# Refining a minibinder against spermidine N1-acetyltransferase

The starting design was a helical minibinder of 85 residues that rested its first two helices against a spermidine N1-acetyltransferase from Bacteroidaceae. Nothing here was measured: all structures and binding effects are computational predictions.

Target sequence: MSITIHTEPLAYTEFRDFIISSANWFVPSLLQMPNLDEWILKMYHNGSMYYTISGSNIISLIVGYYNREERFLYIPYVCVNPDHQGHGISKKTINYIIEHLSTDIQEILLEVRKDNNNALHAYHKMGFYEAEDRDEKYLMKKEVHKS

Starting binder: MEEKTDAEKLLDVFFASYLFAKENGLSDEILDIFMEAMSEAKVKKSVDMEDLKKKLKAQGNDEIIAFLAEKLKEYGLDEYLRKIQ

On binder helix 1, Leu11 and Phe15 lay against target His45, which also formed a hydrogen bond with binder Asp12. The binder's Phe15 and Tyr18 covered target Leu41.

On binder helix 2, Met35 leaned on target Tyr12, whose backbone was hydrogen-bonded to binder Ser39. Binder Met38 spanned target Leu41 and His45, and binder Val43 touched target Ala11. Binder Lys42 ran along target Pro9, Tyr44 and Met49, hydrogen-bonding to the Tyr44 backbone.

Each step applied one or more swaps to the parent, the best design up to that point.

## Helix 1 and the surface around target Leu41

Step 1 changed binder tyrosine 18 to leucine. In silico, affinity improved, and the variant became the parent. Both side chains met target Leu41, so leucine may simply have fitted that hydrophobic neighbour more comfortably. Elsewhere, binder Ser39 gained contact with target Ala11, and binder Val43 with target Pro9.

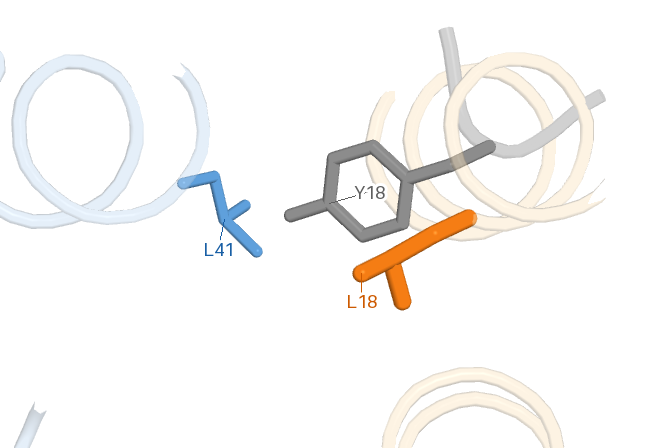
Binder tyrosine 18 to leucine beside target Leu41, with the old side chain gray, the new one orange and the target blue. Here and below, any dashes link polar atoms that lie close in one sampled model; the discussion ignores those that don't recur across predictions.

Step 2 combined phenylalanine 15 to tyrosine, serine 39 to isoleucine and valine 43 to leucine. Owing to these swaps, the predicted complex weakened sharply, and the binder could not be placed reliably. Isoleucine cannot make serine's side-chain hydrogen bond to the target Tyr12 backbone, but added bulk near target Leu41, His45 or Pro9 could also have been responsible.

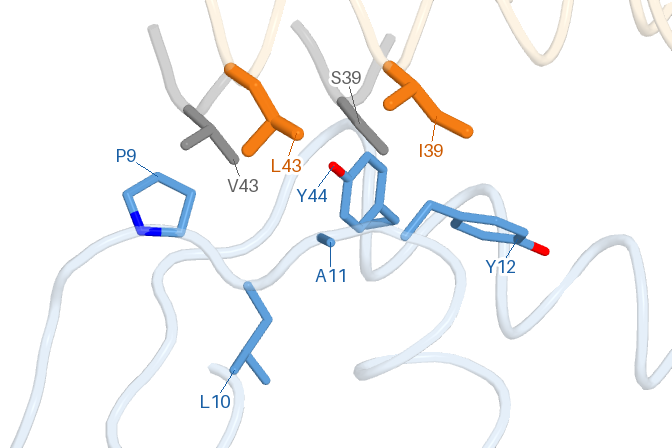
Valine 43 to leucine and serine 39 to isoleucine, with target Pro9, Ala11, Tyr12 and Tyr44.

With leucine 19 to arginine in step 3, the modelled association seemed to deteriorate. Leucine had lacked a consistent partner, whereas arginine formed a salt bridge with target Glu38. An exposed ion pair may not repay the cost of shedding water and immobilising a long side chain.

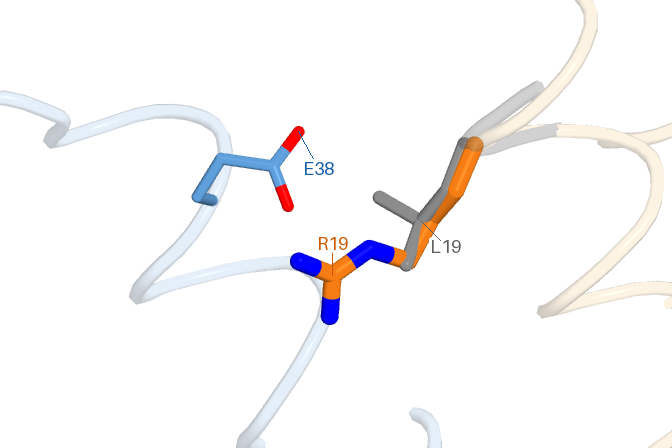
Leucine 19 to arginine, with target Glu38.

## Around target His45

Step 4 paired leucine 11 to tyrosine with methionine 38 to glutamine. The computed interface was likely far worse than the parent's, and no dependable arrangement emerged. Binder Leu11 had touched target His45, and binder Met38 target Tyr44 and His45. More polar replacements may have suited those ring surfaces poorly.

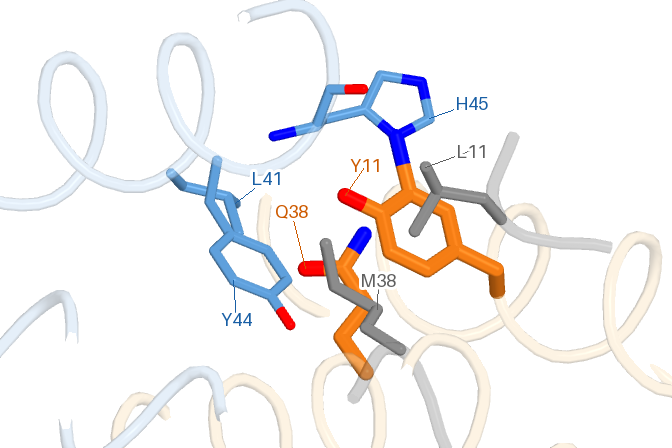
Methionine 38 to glutamine and leucine 11 to tyrosine, with target Leu41, Tyr44 and His45.

Step 5 changed leucine 11 to asparagine, phenylalanine 15 to valine and methionine 35 to tyrosine. The variant underperformed the parent in predicted binding. Asparagine hydrogen-bonded to target His45, valine still reached target Leu41 and His45, and tyrosine met target Tyr12. Binder Met38 gained target Tyr12, while binder Lys42 lost target Met49. Valine may have covered its partners less fully than phenylalanine, though its effect was not isolated.

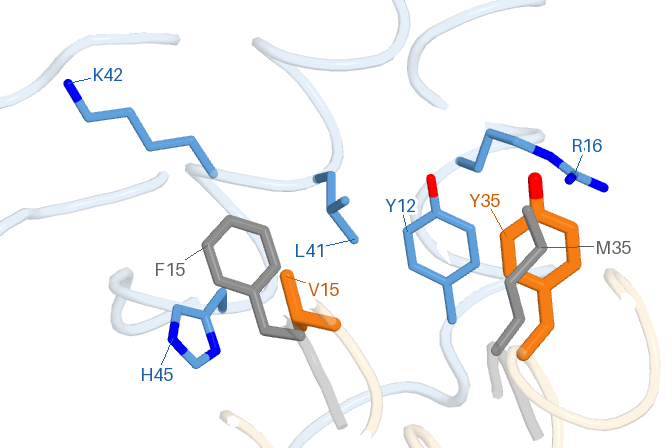
Phenylalanine 15 to valine and methionine 35 to tyrosine, with target Tyr12, Arg16, Leu41 and His45.

When step 6 applied leucine 11 to histidine, leucine 19 to alanine and lysine 22 to tyrosine, binding was predicted to fall steeply. Histidine only grazed target Tyr44 and His45, alanine found no partner, and tyrosine took over lysine's contact with target Leu41. Again, binder Met38 gained target Tyr12 and binder Lys42 lost target Met49. These modest shifts did not explain so large a drop.

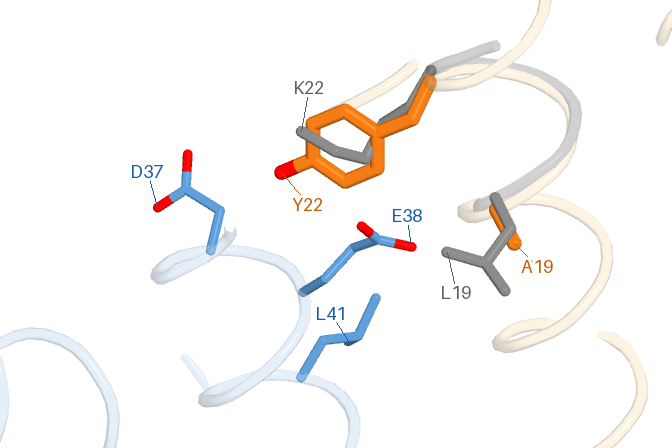
Lysine 22 to tyrosine and leucine 19 to alanine, with target Asp37, Glu38 and Leu41.

Step 7 joined leucine 11 to glutamate with methionine 38 to tryptophan. In silico, affinity declined greatly, leaving the binder's position uncertain. A charge where leucine had met target His45 may have been costly, as may a rigid double ring where methionine had fitted against target Tyr44 and His45.

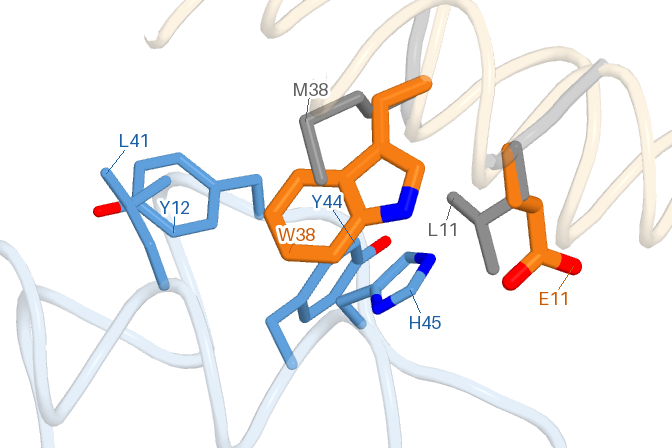
Methionine 38 to tryptophan and leucine 11 to glutamate, overlaid on the parent's pose with target Tyr12, Leu41, Tyr44 and His45.

## Helix 2 along target Pro9 and Tyr12

Step 8 changed lysine 42 to isoleucine and valine 43 to tyrosine. The pair greatly weakened the modelled complex, and the binder sat differently, with isoleucine on target Asp17 and tyrosine on target Asn57. In the parent, both positions had touched target Pro9. The lysine had also lain along target Tyr44 and Met49 and hydrogen-bonded to the target backbone at Tyr44 and Gly47. Losing its reach and amino group may have helped dislodge the binder.

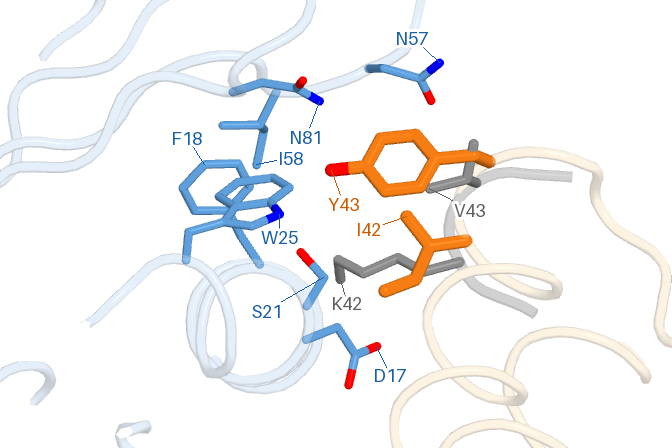
Lysine 42 to isoleucine and valine 43 to tyrosine, with the parent overlaid on the variant's pose near target Asp17, Phe18, Trp25 and Asn57.

With aspartate 12 to asparagine, lysine 22 to threonine and valine 43 to leucine in step 9, the predicted association seemed to deteriorate severely, and no trustworthy placement was found. The original residues had engaged target His45, Leu41 and Pro9, respectively. A neutral amide may have been a poorer hydrogen-bond partner for the histidine, but binder Leu43, shared with step 2, was also a suspect.

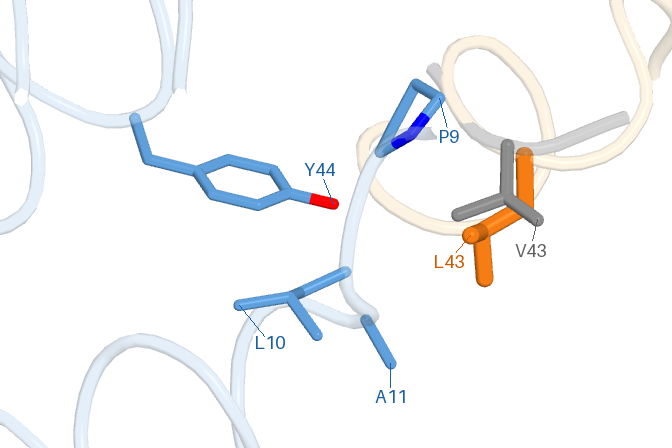
Valine 43 to leucine, with target Pro9, Leu10, Ala11 and Tyr44.

Step 10 paired leucine 11 to alanine with methionine 35 to glutamate. The computed interface was likely better than the parent's, and both swaps were carried forward. Glutamate kept the contact with target Tyr12 and added a salt bridge to target Arg16, while alanine only brushed target His45. Packing and charge pairing from a single side chain plausibly helped, although neither swap was tested alone.

The neighbours adjusted too. Binder Leu19 reached target Glu38, and binder Met38 reached target Tyr12. Binder Lys42 left target Pro9 and Met49, and traded its backbone hydrogen bond at target Tyr44 for one at His45.

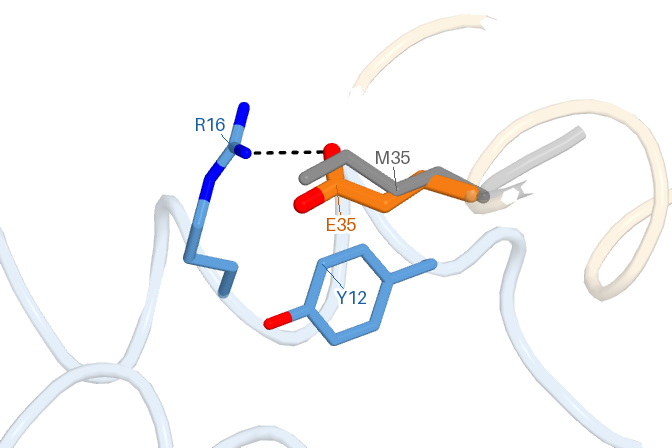
Methionine 35 to glutamate, with target Tyr12 and Arg16.

## The binding face and the scaffold behind it

Step 11 changed isoleucine 65 to leucine in binder helix 4. Predicted binding paralleled that of the parent, which stayed in place. The two side chains are chemically alike, and neither made lasting contact with the target.

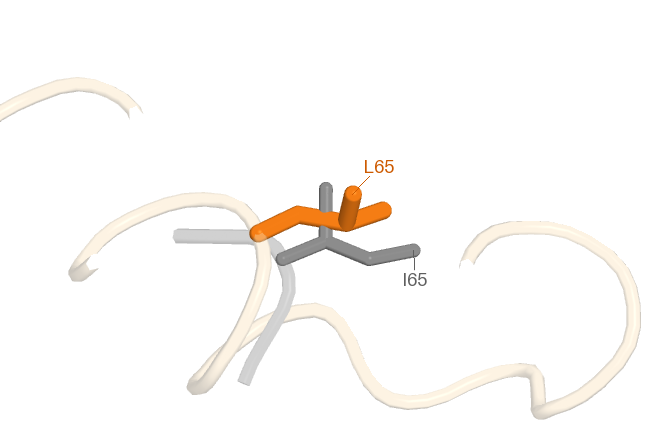
Isoleucine 65 to leucine, with no target residue close enough to draw.

When step 12 applied leucine 18 to tyrosine, glutamate 23 to lysine and glutamate 35 to methionine, computed binding went down sharply. Tyrosine still met target Leu41, and lysine had no regular partner. Methionine touched target Tyr12 and Leu41 but could not form the salt bridge with target Arg16. Binder Leu19 lost target Glu38, binder Met38 exchanged target Tyr12 for His45, and binder Val43 gained target Ala11. Undoing two earlier swaps probably contributed, though the charge reversal could not be excluded.

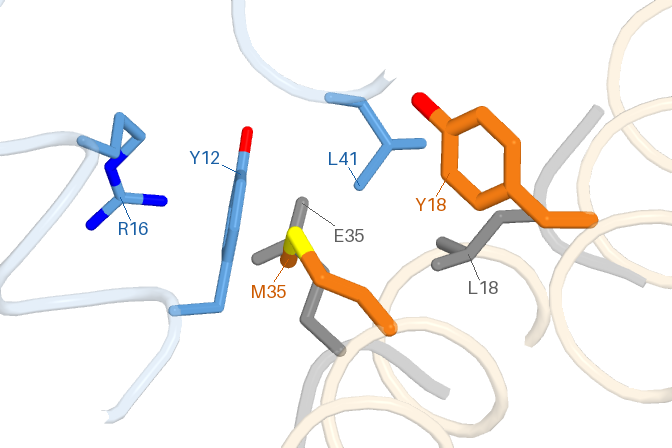
Glutamate 35 to methionine and leucine 18 to tyrosine, with target Tyr12, Arg16 and Leu41.

Step 13 changed methionine 38 to valine alone. In silico, affinity fell far below the parent's. Methionine had stretched across target Tyr12, Leu41 and Tyr44, of which valine reached only Tyr44. A short, branched side chain apparently could not fill this central space.

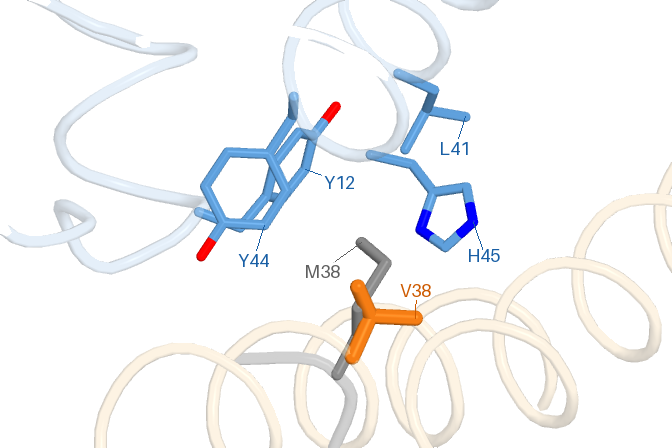
Methionine 38 to valine, with target Tyr12, Leu41, Tyr44 and His45.

Step 14 changed methionine 1 to asparagine, glutamate 3 to glycine and leucine 52 to valine. The modelled complex stayed about as strong as before, and the parent was retained. These positions, in the binder's opening loop and helix 3, had no steady hold on the target before or after. Binder Leu19 lost target Glu38 at little apparent cost.

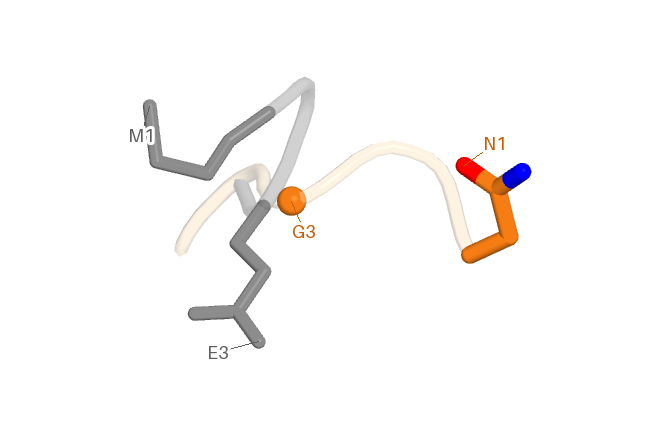
Methionine 1 to asparagine and glutamate 3 to glycine, with the parent overlaid on the variant's pose and no target residue nearby.

With arginine 82 to glutamate in step 15, the predicted association seemed to hold, and the swap was not kept. Neither residue engaged the target from binder helix 5, which probably explains why even a charge reversal mattered little.

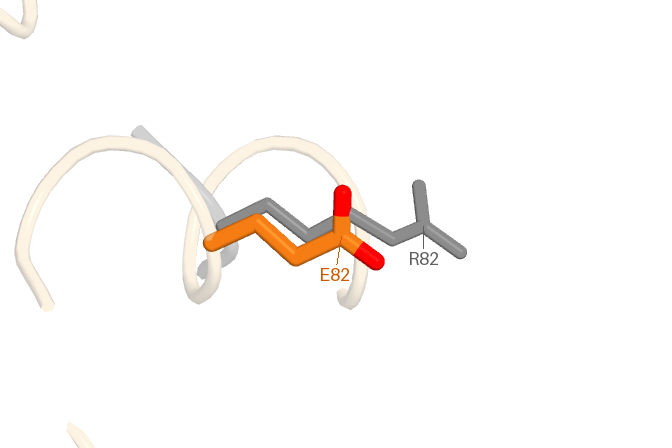
Arginine 82 to glutamate, with no target residue within drawing range.

## The target helix from Asp37 to His45

Step 16 combined aspartate 12 to arginine, phenylalanine 15 to tyrosine and glutamate 35 to valine. The computed interface was likely worse than the parent's. Arginine rested on target His45 without aspartate's hydrogen bond, and tyrosine kept target Leu41 and His45 but lost target Lys42. Valine retained target Tyr12 without the bridge to target Arg16.

Binder Leu19 also lost target Glu38, and binder Met38 lost target Tyr12 and Leu41. New links from binder Lys42 to the target Tyr44 backbone and from binder Val43 to target Ala11 apparently did not compensate.

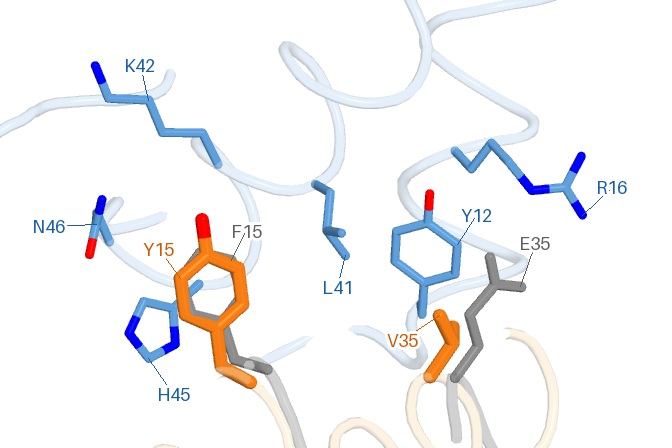
Phenylalanine 15 to tyrosine and glutamate 35 to valine, with target Tyr12, Arg16, Leu41, Lys42 and His45.

When step 17 applied alanine 11 to leucine and methionine 38 to alanine, binding was expected to drop steeply. Leucine again lay against target His45, and binder Lys42 reversed its shifts from step 10. However, alanine only skimmed target Tyr44, giving up target Tyr12 and Leu41, while binder Leu18 and Leu19 lost target Leu41 and Glu38, respectively. As in step 13, an underfilled centre was a plausible cause.

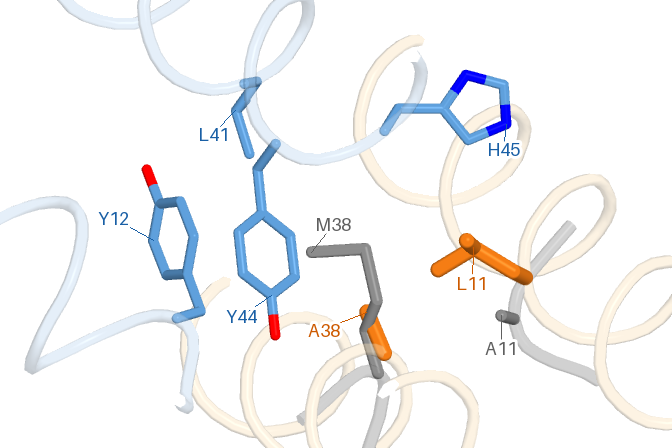
Methionine 38 to alanine and alanine 11 to leucine, with target Tyr12, Leu41, Tyr44 and His45.

Step 18 changed leucine 18 to tryptophan, aspartate 32 to glutamate and aspartate 78 to glycine. The variant outperformed the parent in predicted binding and replaced it. Tryptophan kept target Leu41 and extended over target Asp37 and Glu38, a reach that neither leucine nor tyrosine had shown. Binder Met38 exchanged target Tyr12 and Tyr44 for His45, and binder Lys42 lost its bond to the target His45 backbone. The broad ring may have supplied the gain, since the other swapped positions had no consistent target partners, but it was not tested alone.

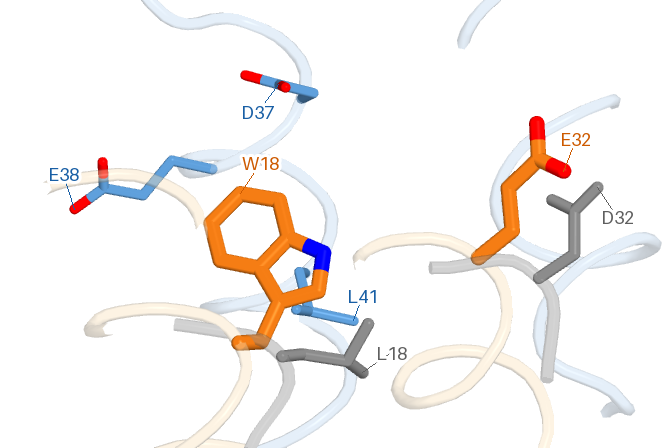
Leucine 18 to tryptophan and aspartate 32 to glutamate, with target Asp37, Glu38 and Leu41.

Step 19 changed methionine 38 to lysine. Owing to this swap, the predicted complex weakened greatly. Lysine lay against target Tyr44 and His45 and hydrogen-bonded to the histidine, but lost methionine's contact with target Leu41. The new bond probably could not offset placing a charge in a largely nonpolar spot.

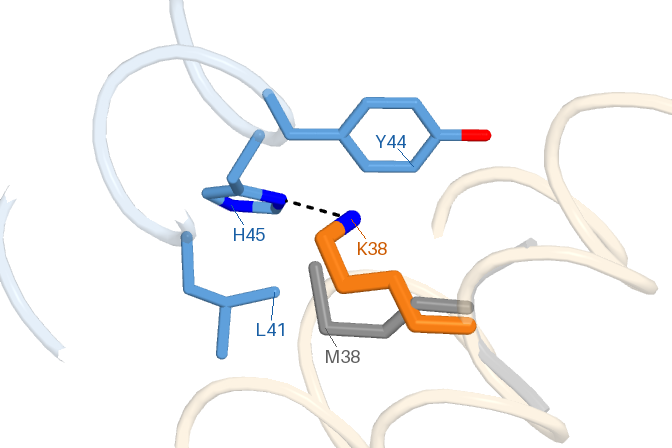
Methionine 38 to lysine, with target Leu41, Tyr44 and His45.

## The interface as a whole

The best design came from step 18, with predicted binding far better than the start's. It carried Ala11, Trp18, Glu32, Glu35 and Gly78, and its interface was modelled with confidence.

Final binder: MEEKTDAEKLADVFFASWLFAKENGLSDEILEIFEEAMSEAKVKKSVDMEDLKKKLKAQGNDEIIAFLAEKLKEYGLGEYLRKIQ

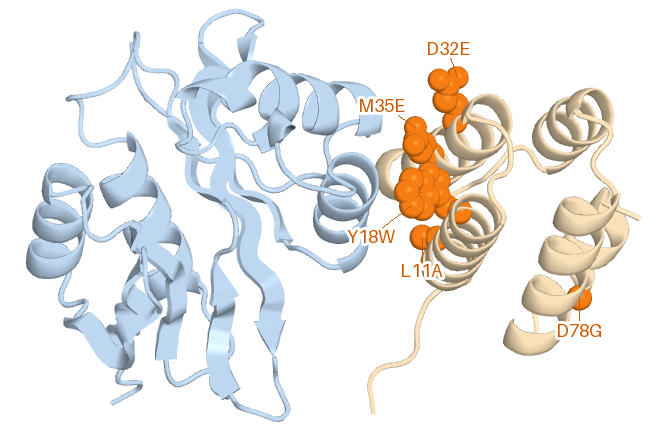
The whole final complex, with the target pale blue, the binder pale orange and side chains that differ from the start as orange spheres.

The predictions favor a hydrophobic centre over target Leu41 and His45, supplied by binder Met38 and Phe15. Position 38 gave the clearest evidence, appearing to need a long, flexible, nonpolar side chain. Valine and lysine each did great harm alone, as did combinations containing alanine, glutamine or tryptophan. At binder position 18, leucine was favored over tyrosine, and the best design used tryptophan to reach target Asp37 and Glu38.

Around that centre, the predictions favor keeping binder Asp12 and Ser39 as hydrogen-bond partners for target His45 and the target Tyr12 backbone. They also favor the binder's long Lys42 and compact Val43 near target Pro9, and its Lys22, which ended in a salt bridge with target Asp37. Binder Glu35 suited target Tyr12, although its bridge to target Arg16 was not among the final contacts. These preferences are less certain because they came from combined swaps.

The predictions argue against shrinking or charging binder position 38, and against arginine at binder position 19, and they offer little reward for swaps confined to the scaffold. They favor adding polar contacts only where the central packing is preserved.